# Minibinder substitutions against a HEAT repeat domain-containing protein

This site on a HEAT repeat domain-containing protein mixes nonpolar helix and loop surfaces with polar and charged side chains. A binder has to shield the nonpolar parts from water without burying polar groups that lack a partner.

Target sequence: MSGPDIPLQAFAALLHSDNVATVCRALNMYQVAASYTRLSGGNPLEPLGGEVRLVAREILSRPPVEADEEIRAGFDHLSALNVLTSLAEPEDAELIARVLESTEDEQIRAVATLAAAAVRNQ

Starting minibinder, 78 residues: SIRMQIATMQGFIPFLKKFRKSDDPQMRKLGKAFVELGIEFIEYLKREAEEEGDEESVKLAEEVLKDLRELWELVKDV

Folding the sequences together gives this model.
Amino acid sequence: MSGPDIPLQAFAALLHSDNVATVCRALNMYQVAASYTRLSGGNPLEPLGGEVRLVAREILSRPPVEADEEIRAGFDHLSALNVLTSLAEPEDAELIARVLESTEDEQIRAVATLAAAAVRNQ
Amino acid sequence: SIRMQIATMQGFIPFLKKFRKSDDPQMRKLGKAFVELGIEFIEYLKREAEEEGDEESVKLAEEVLKDLRELWELVKDV
């Protein structure tokens, strides 16, 4: 087996933080773990995929954040859409479509398009 | 894009530094795990950028790896 031993409860605490930048970082950490999967190791954060999906849905249900000193404008939507490229379920199609219809951000549009395609291929 | 993924990891570094100083040993262990995973991931992305001839991404990856490897020396015994 390969990959680091990740303390899942500590990760979950980041995911459920009141600080939006911290939550975005947890989403990005999930996507890194999901993207770099060794053949025998798998995704060490996989047991928390359901929780990650729910947080991403909640983020997309509200307006994207404004920029601050830690994160660019819309970084929460971008982070949520990135994990949904791996985690979206068919019921997420409408939420993703609403993001595509409302966004003026080219990066958000690009990732939302990928997430929508991922749903269609299910 | 390769460049955006490397830049995202670069933005992680301040958070990883905070984790190593946490009073919670599980948070320190989480930080260690993600420094290790981050190094492996950026090494992978650097190889992809090299194959594409994307010199800007290679240079950024080298900068991020330097910072991650320095942080690894601080956390490897956690």

All structures here are predicted, and every change in binding is a model's estimate rather than a measurement. Each mutant is compared with the parent sequence, meaning the best design so far. Substitutions are always in the binder.

1. Alanine in place of Glu40 leaves the modelled interaction about the same. Both residues, on helix 2, rest against target Tyr36, so the carboxylate appears to add little here. The parent sequence is kept.

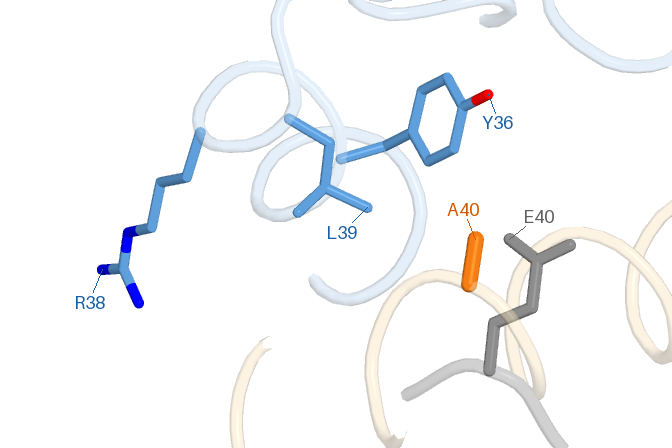
Alanine in place of Glu40 near target Tyr36, Arg38 and Leu39, with the old side chain gray, the new one orange and target residues blue. In every panel, a dashed line is a polar contact in that particular model; only those that persist from model to model count as bonds in the text.

2. With alanine in place of Leu37 and isoleucine in place of Phe41, the mutant underperforms badly in silico. In the parent sequence, these helix 2 residues cover target Pro4, Val32, Ala33, Ser35 and Tyr36 between them. The mutant cannot be placed reliably on the target. Lost nonpolar bulk is a plausible cause, though the two effects cannot be separated.

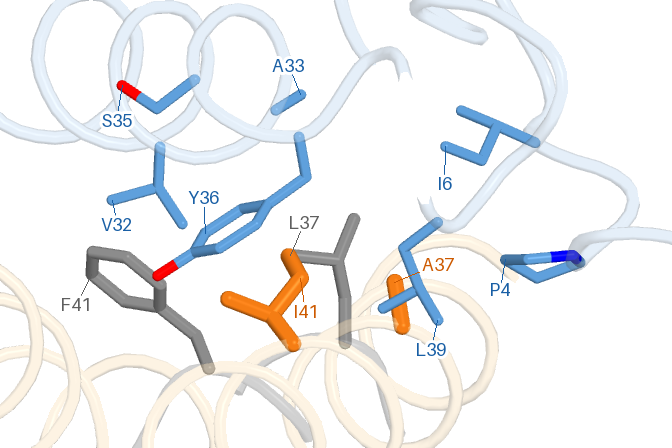
Alanine in place of Leu37 and isoleucine in place of Phe41, near target Pro4, Val32 and Tyr36.

3. Tryptophan in place of Leu30, with tyrosine in place of Leu37, makes binding far less likely, by the model. Leu30, on helix 2, normally sits among target Pro7, Ala10, Phe11, Leu14 and Met29. Either aromatic ring may be too bulky for a leucine's space, but there is no trustworthy complex to inspect.

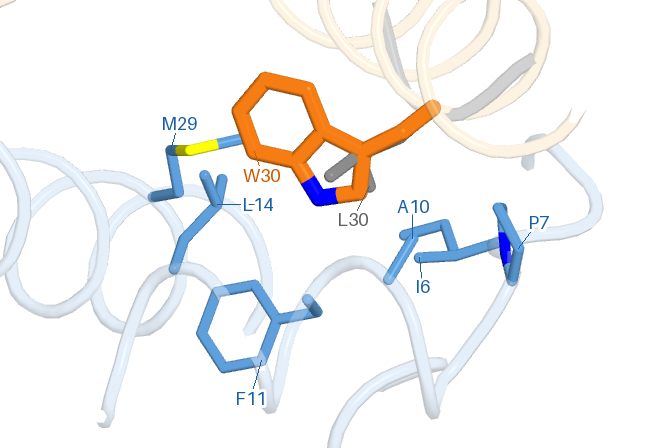
Tryptophan in place of Leu30, laid onto the parent sequence's pose beside target Pro7, Ala10, Phe11, Leu14 and Met29.

4. The modelled interaction gets much weaker with serine in place of Leu37. Leucine meets target Pro4, Val32 and Ala33, whereas the mutant has no dependable binding geometry. This single substitution suggests that a small polar residue cannot fill that nonpolar patch.

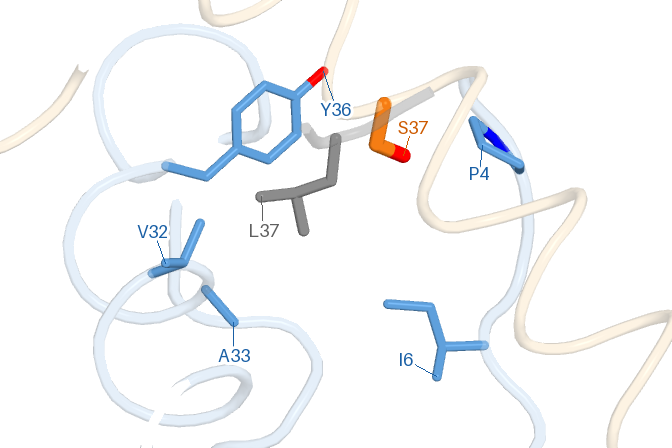
Serine in place of Leu37, near target Pro4, Val32 and Ala33.

5. With isoleucine in place of Leu37 and leucine in place of Phe41, the mutant outperforms in silico and becomes the parent sequence. Ile37 keeps target Pro4 and trades Val32 and Ala33 for Tyr36. Leu41 keeps target Ser35 and trades Val32 and Tyr36 for Leu39. The aliphatic pair may fit this helix face better, even though binder Lys18 now lies near the similarly charged target Arg25.

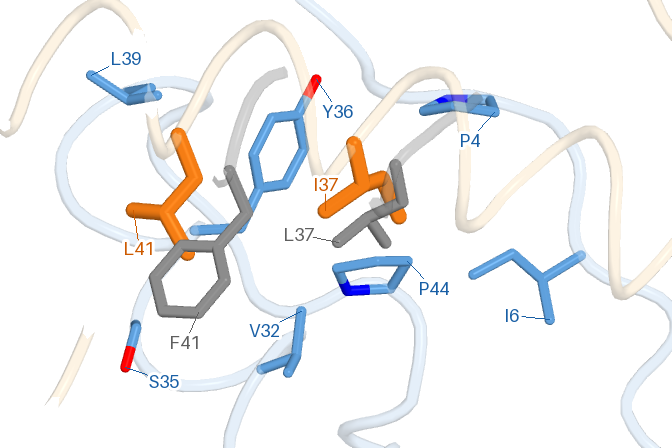
Isoleucine in place of Leu37 and leucine in place of Phe41, near target Pro4, Ser35, Tyr36 and Leu39.

6. Valine in place of Ile37 weakens the modelled interaction sharply. Valine still reaches target Pro4 and Tyr36, but binder Gln26 and Ala33 lose touch with target Pro7 and Pro4, respectively. One carbon fewer may be enough to change how helix 2 sits against the target's N-terminal loop.

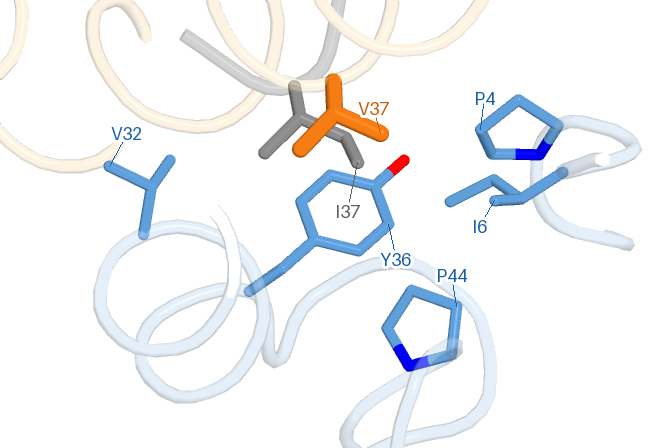
Valine in place of Ile37, near target Pro4 and Tyr36.

7. Aspartate in place of both Lys18 and Tyr44 makes no clear difference in silico. Asp18, on helix 1, removes the positive charge near target Arg25 and finds no stable partner. Asp44, on helix 2, keeps tyrosine's contact with target Leu39, and both it and binder Glu48 form salt bridges to target Arg38. Water may blunt these electrostatic gains. Neither substitution is kept.

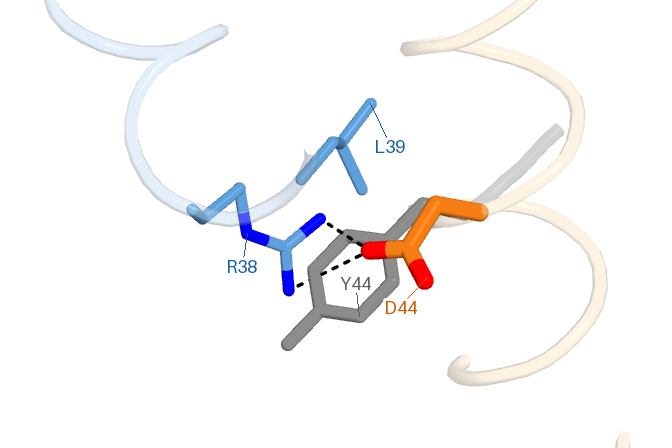
Aspartate in place of Tyr44, near target Arg38 and Leu39.

8. Leucine in place of Phe19, with tryptophan in place of Glu36, makes the modelled interaction much stronger, and both are carried forward. On helix 1, Leu19 only grazes target Leu14 and Met29, which phenylalanine contacted more fully. Binder Phe15 gains target Leu14, binder Phe12 gains target Asn28, and binder Lys18 is no longer close to target Arg25. On helix 2, Trp36 lies against target Pro4, as glutamate did. A better-seated helix 1 or an aromatic ring against proline could explain the gain.

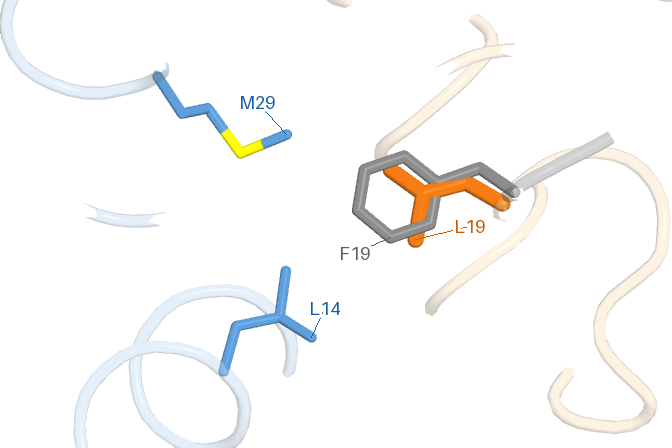
Leucine in place of Phe19, near target Leu14 and Met29.

9. With glutamate in place of Gln26 and isoleucine in place of Met27, binding is about as likely, by the model. Early in helix 2, position 26 still meets target Pro7, and position 27 still meets target Ala10 and Leu14. Similar-sized side chains seem to serve equally, and the parent sequence stands.

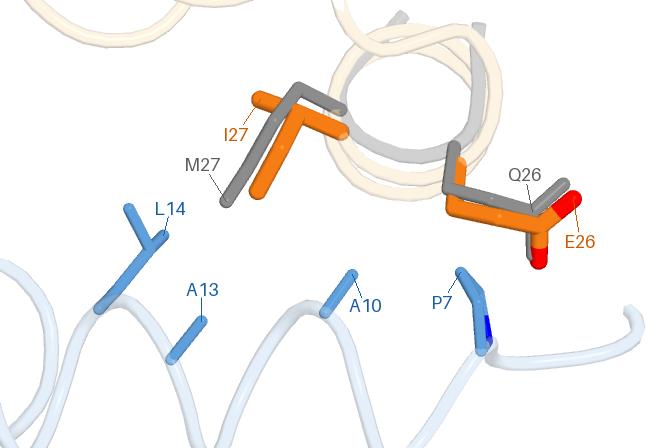
Glutamate in place of Gln26 and isoleucine in place of Met27, near target Pro7, Ala10 and Leu14.

10. Threonine in place of Phe34 underperforms by a wide margin in silico. From helix 2, the phenyl ring spans target Ile6, Met29, Val32, Ala33 and Leu45. Threonine merely brushes Met29, probably leaving this hydrophobic pocket largely empty.

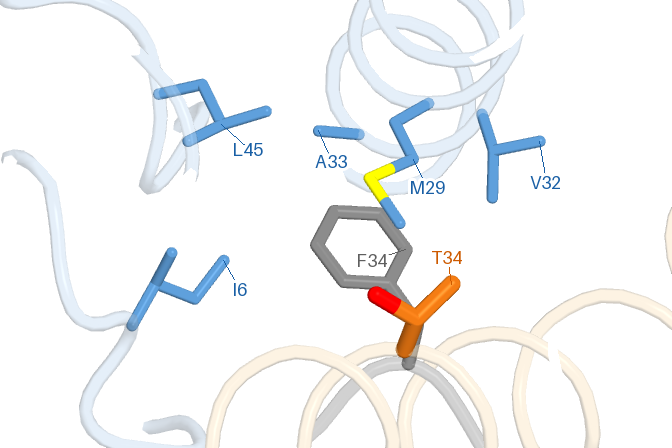
Threonine in place of Phe34, near target Ile6, Met29, Val32, Ala33 and Leu45.

11. The modelled interaction holds roughly steady with leucine in place of Ala33 and aspartate in place of Leu45, both on helix 2. Position 33 switches from target Pro4 to Ile6, and position 45 turns a faint contact with target Arg38 into a salt bridge. Binder Phe34 and Trp36 lose target Ile6 and Pro4, respectively, so gains and losses may cancel. Neither substitution is kept.

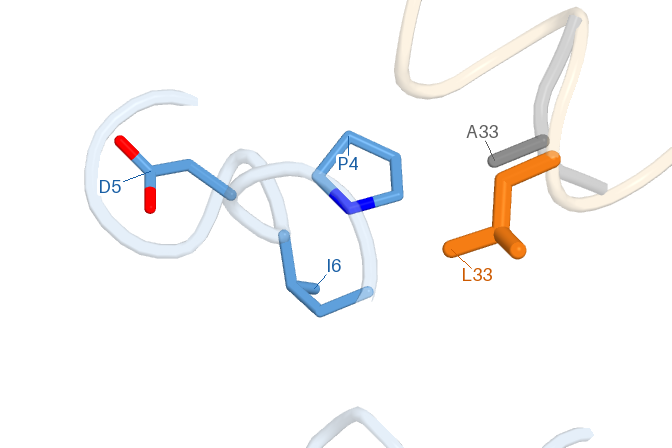
Leucine in place of Ala33, near target Pro4, Asp5 and Ile6.

12. With glutamine in place of Phe34 and phenylalanine in place of Tyr44, the mutant is far less likely to bind, by the model. Gln34 retains only target Met29 from the pocket, while Phe44 preserves the contact with target Leu39. Given the threonine result, losing the ring at position 34 is the likelier cause.

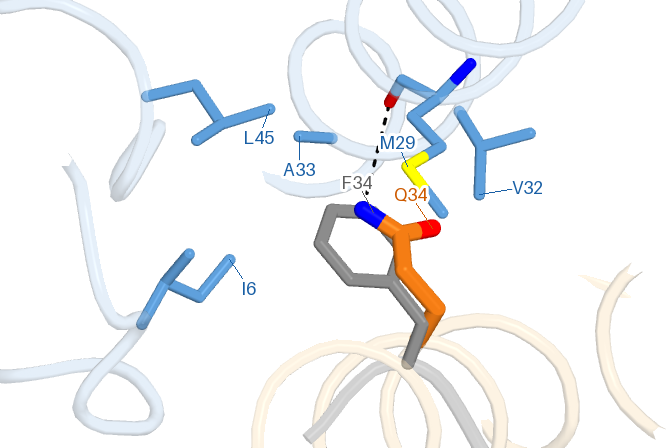
Glutamine in place of Phe34, near target Ile6, Met29, Val32, Ala33 and Leu45.

13. Tryptophan in place of Glu40 weakens the modelled interaction. In this parent sequence, glutamate hydrogen-bonds to target Tyr36. Tryptophan touches target Tyr36 and Met1 without that bond, and binder Gln5 loses its hydrogen bond to target Arg38. Since alanine was tolerated earlier, added bulk may matter more than the missing carboxylate.

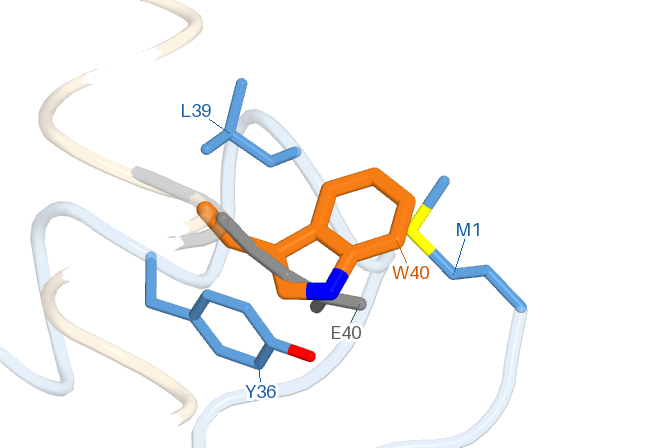
Tryptophan in place of Glu40, near target Met1, Tyr36 and Leu39.

14. With lysine in place of Gln5 and alanine in place of Leu19, the mutant underperforms severely in silico. Gln5's hydrogen bond to target Arg38 disappears, as does Leu19's light contact with target Leu14 and Met29. Neither new helix 1 residue engages the target consistently. Lysine may be repelled by Arg38, or alanine may be too small to support its neighbours.

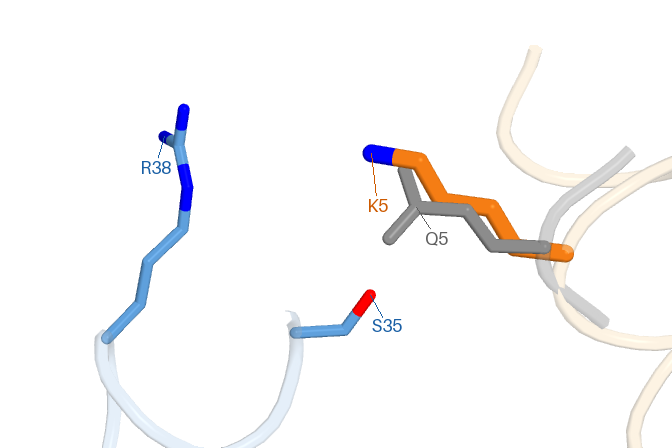
Lysine in place of Gln5, near target Ser35 and Arg38.

15. Valine in place of Ile37, with arginine in place of Leu41, makes binding less likely, by the model. Val37 keeps target Pro4 but loses Tyr36, while Arg41 still meets target Ser35. Binder Gln5 and Tyr44 lose their links to target Arg38 and Leu39, respectively. Valine was already costly alone, so arginine's effect is unclear.

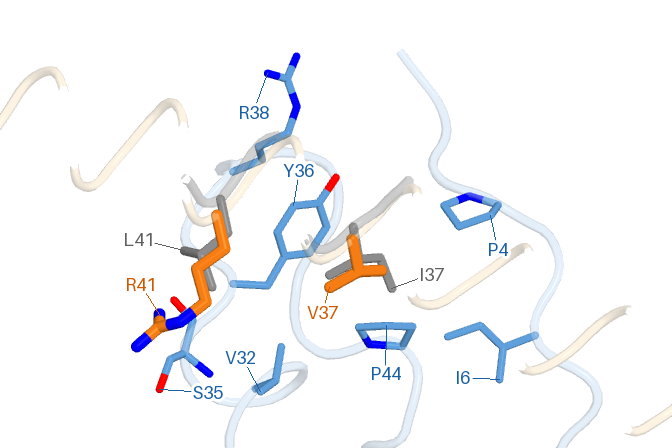
Valine in place of Ile37 and arginine in place of Leu41, near target Pro4, Ser35, Tyr36 and Arg38.

16. With methionine in place of Gln5 and lysine in place of Trp36, the mutant performs about equally in silico and is not kept. Methionine lies against target Arg38 instead of hydrogen-bonding to it, and lysine gives up target Pro4. Unless methionine compensates, Trp36 seems dispensable, which hints that Leu19 mattered more in mutant 8.

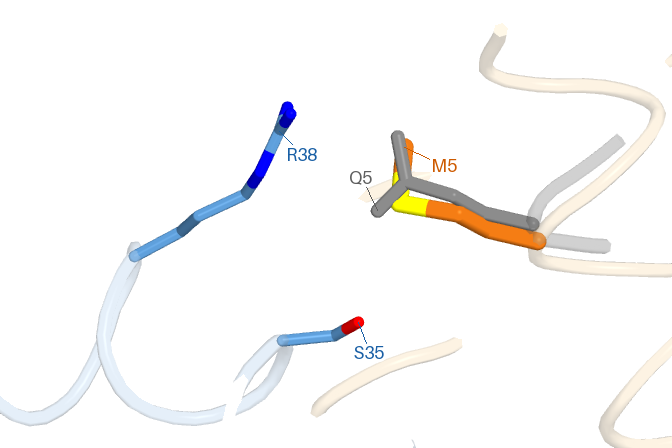
Methionine in place of Gln5, near target Ser35 and Arg38.

17. The modelled interaction gets stronger with leucine in place of Phe12, which is kept. Phenylalanine meets target Asn28 and Met29, and leucine adds Arg25 and Val32. Binder Met4 and Thr8 gain target Leu114 and Asn28, respectively, and binder Gln5 hydrogen-bonds to target Ser35. The smaller side chain may let helix 1 settle closer.

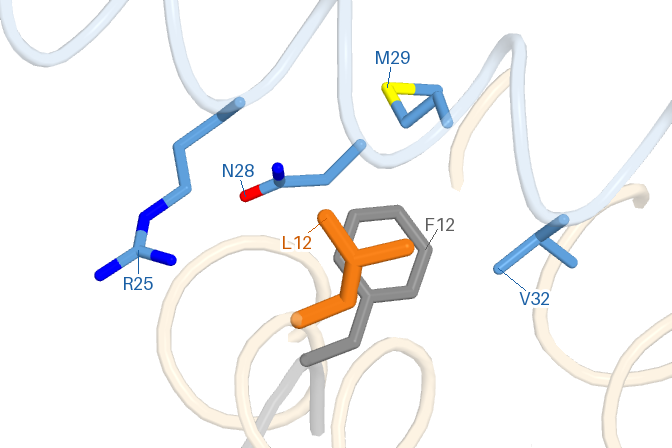
Leucine in place of Phe12, near target Arg25, Asn28, Met29 and Val32.

Mutant 17 is the best design overall and far outperforms the start in silico. It carries Leu12, Leu19, Trp36, Ile37 and Leu41.

Final sequence: SIRMQIATMQGLIPFLKKLRKSDDPQMRKLGKAFVWIGIELIEYLKREAEEEGDEESVKLAEEVLKDLRELWELVKDV

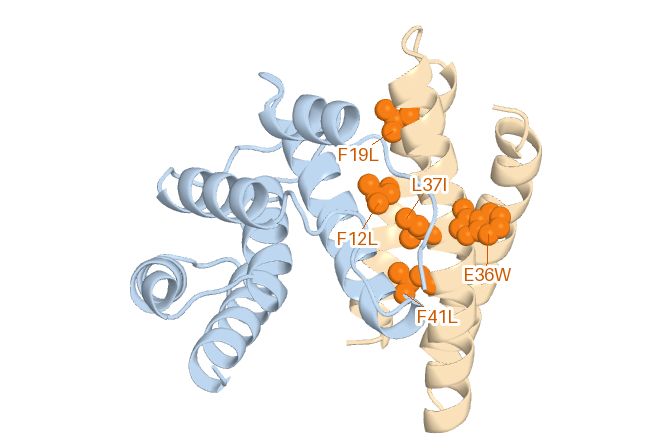
The final complex, with the target pale blue, the binder pale orange and side chains that differ from the start as orange spheres.

The predictions favor a closely fitted hydrophobic face on helix 2. Binder Phe34 fills the pocket around target Met29 and Val32, and binder Ile37, paired with Leu41, bridges target Pro4 and Tyr36. Binder Leu30 covers the patch around target Phe11, although it is never varied alone. On helix 1, the model prefers medium-sized leucine to phenylalanine at position 12, and probably at 19.

Binder positions 26, 27, 33 and 36 appear tolerant, and added salt bridges to target Arg38 bring no clear predicted gain. The predictions argue against polar residues at 34, serine or valine at 37, and tryptophan at 40. Paired substitutions also warn, less certainly, against large aromatics at 30 or 37, lysine at 5 and alanine at 19.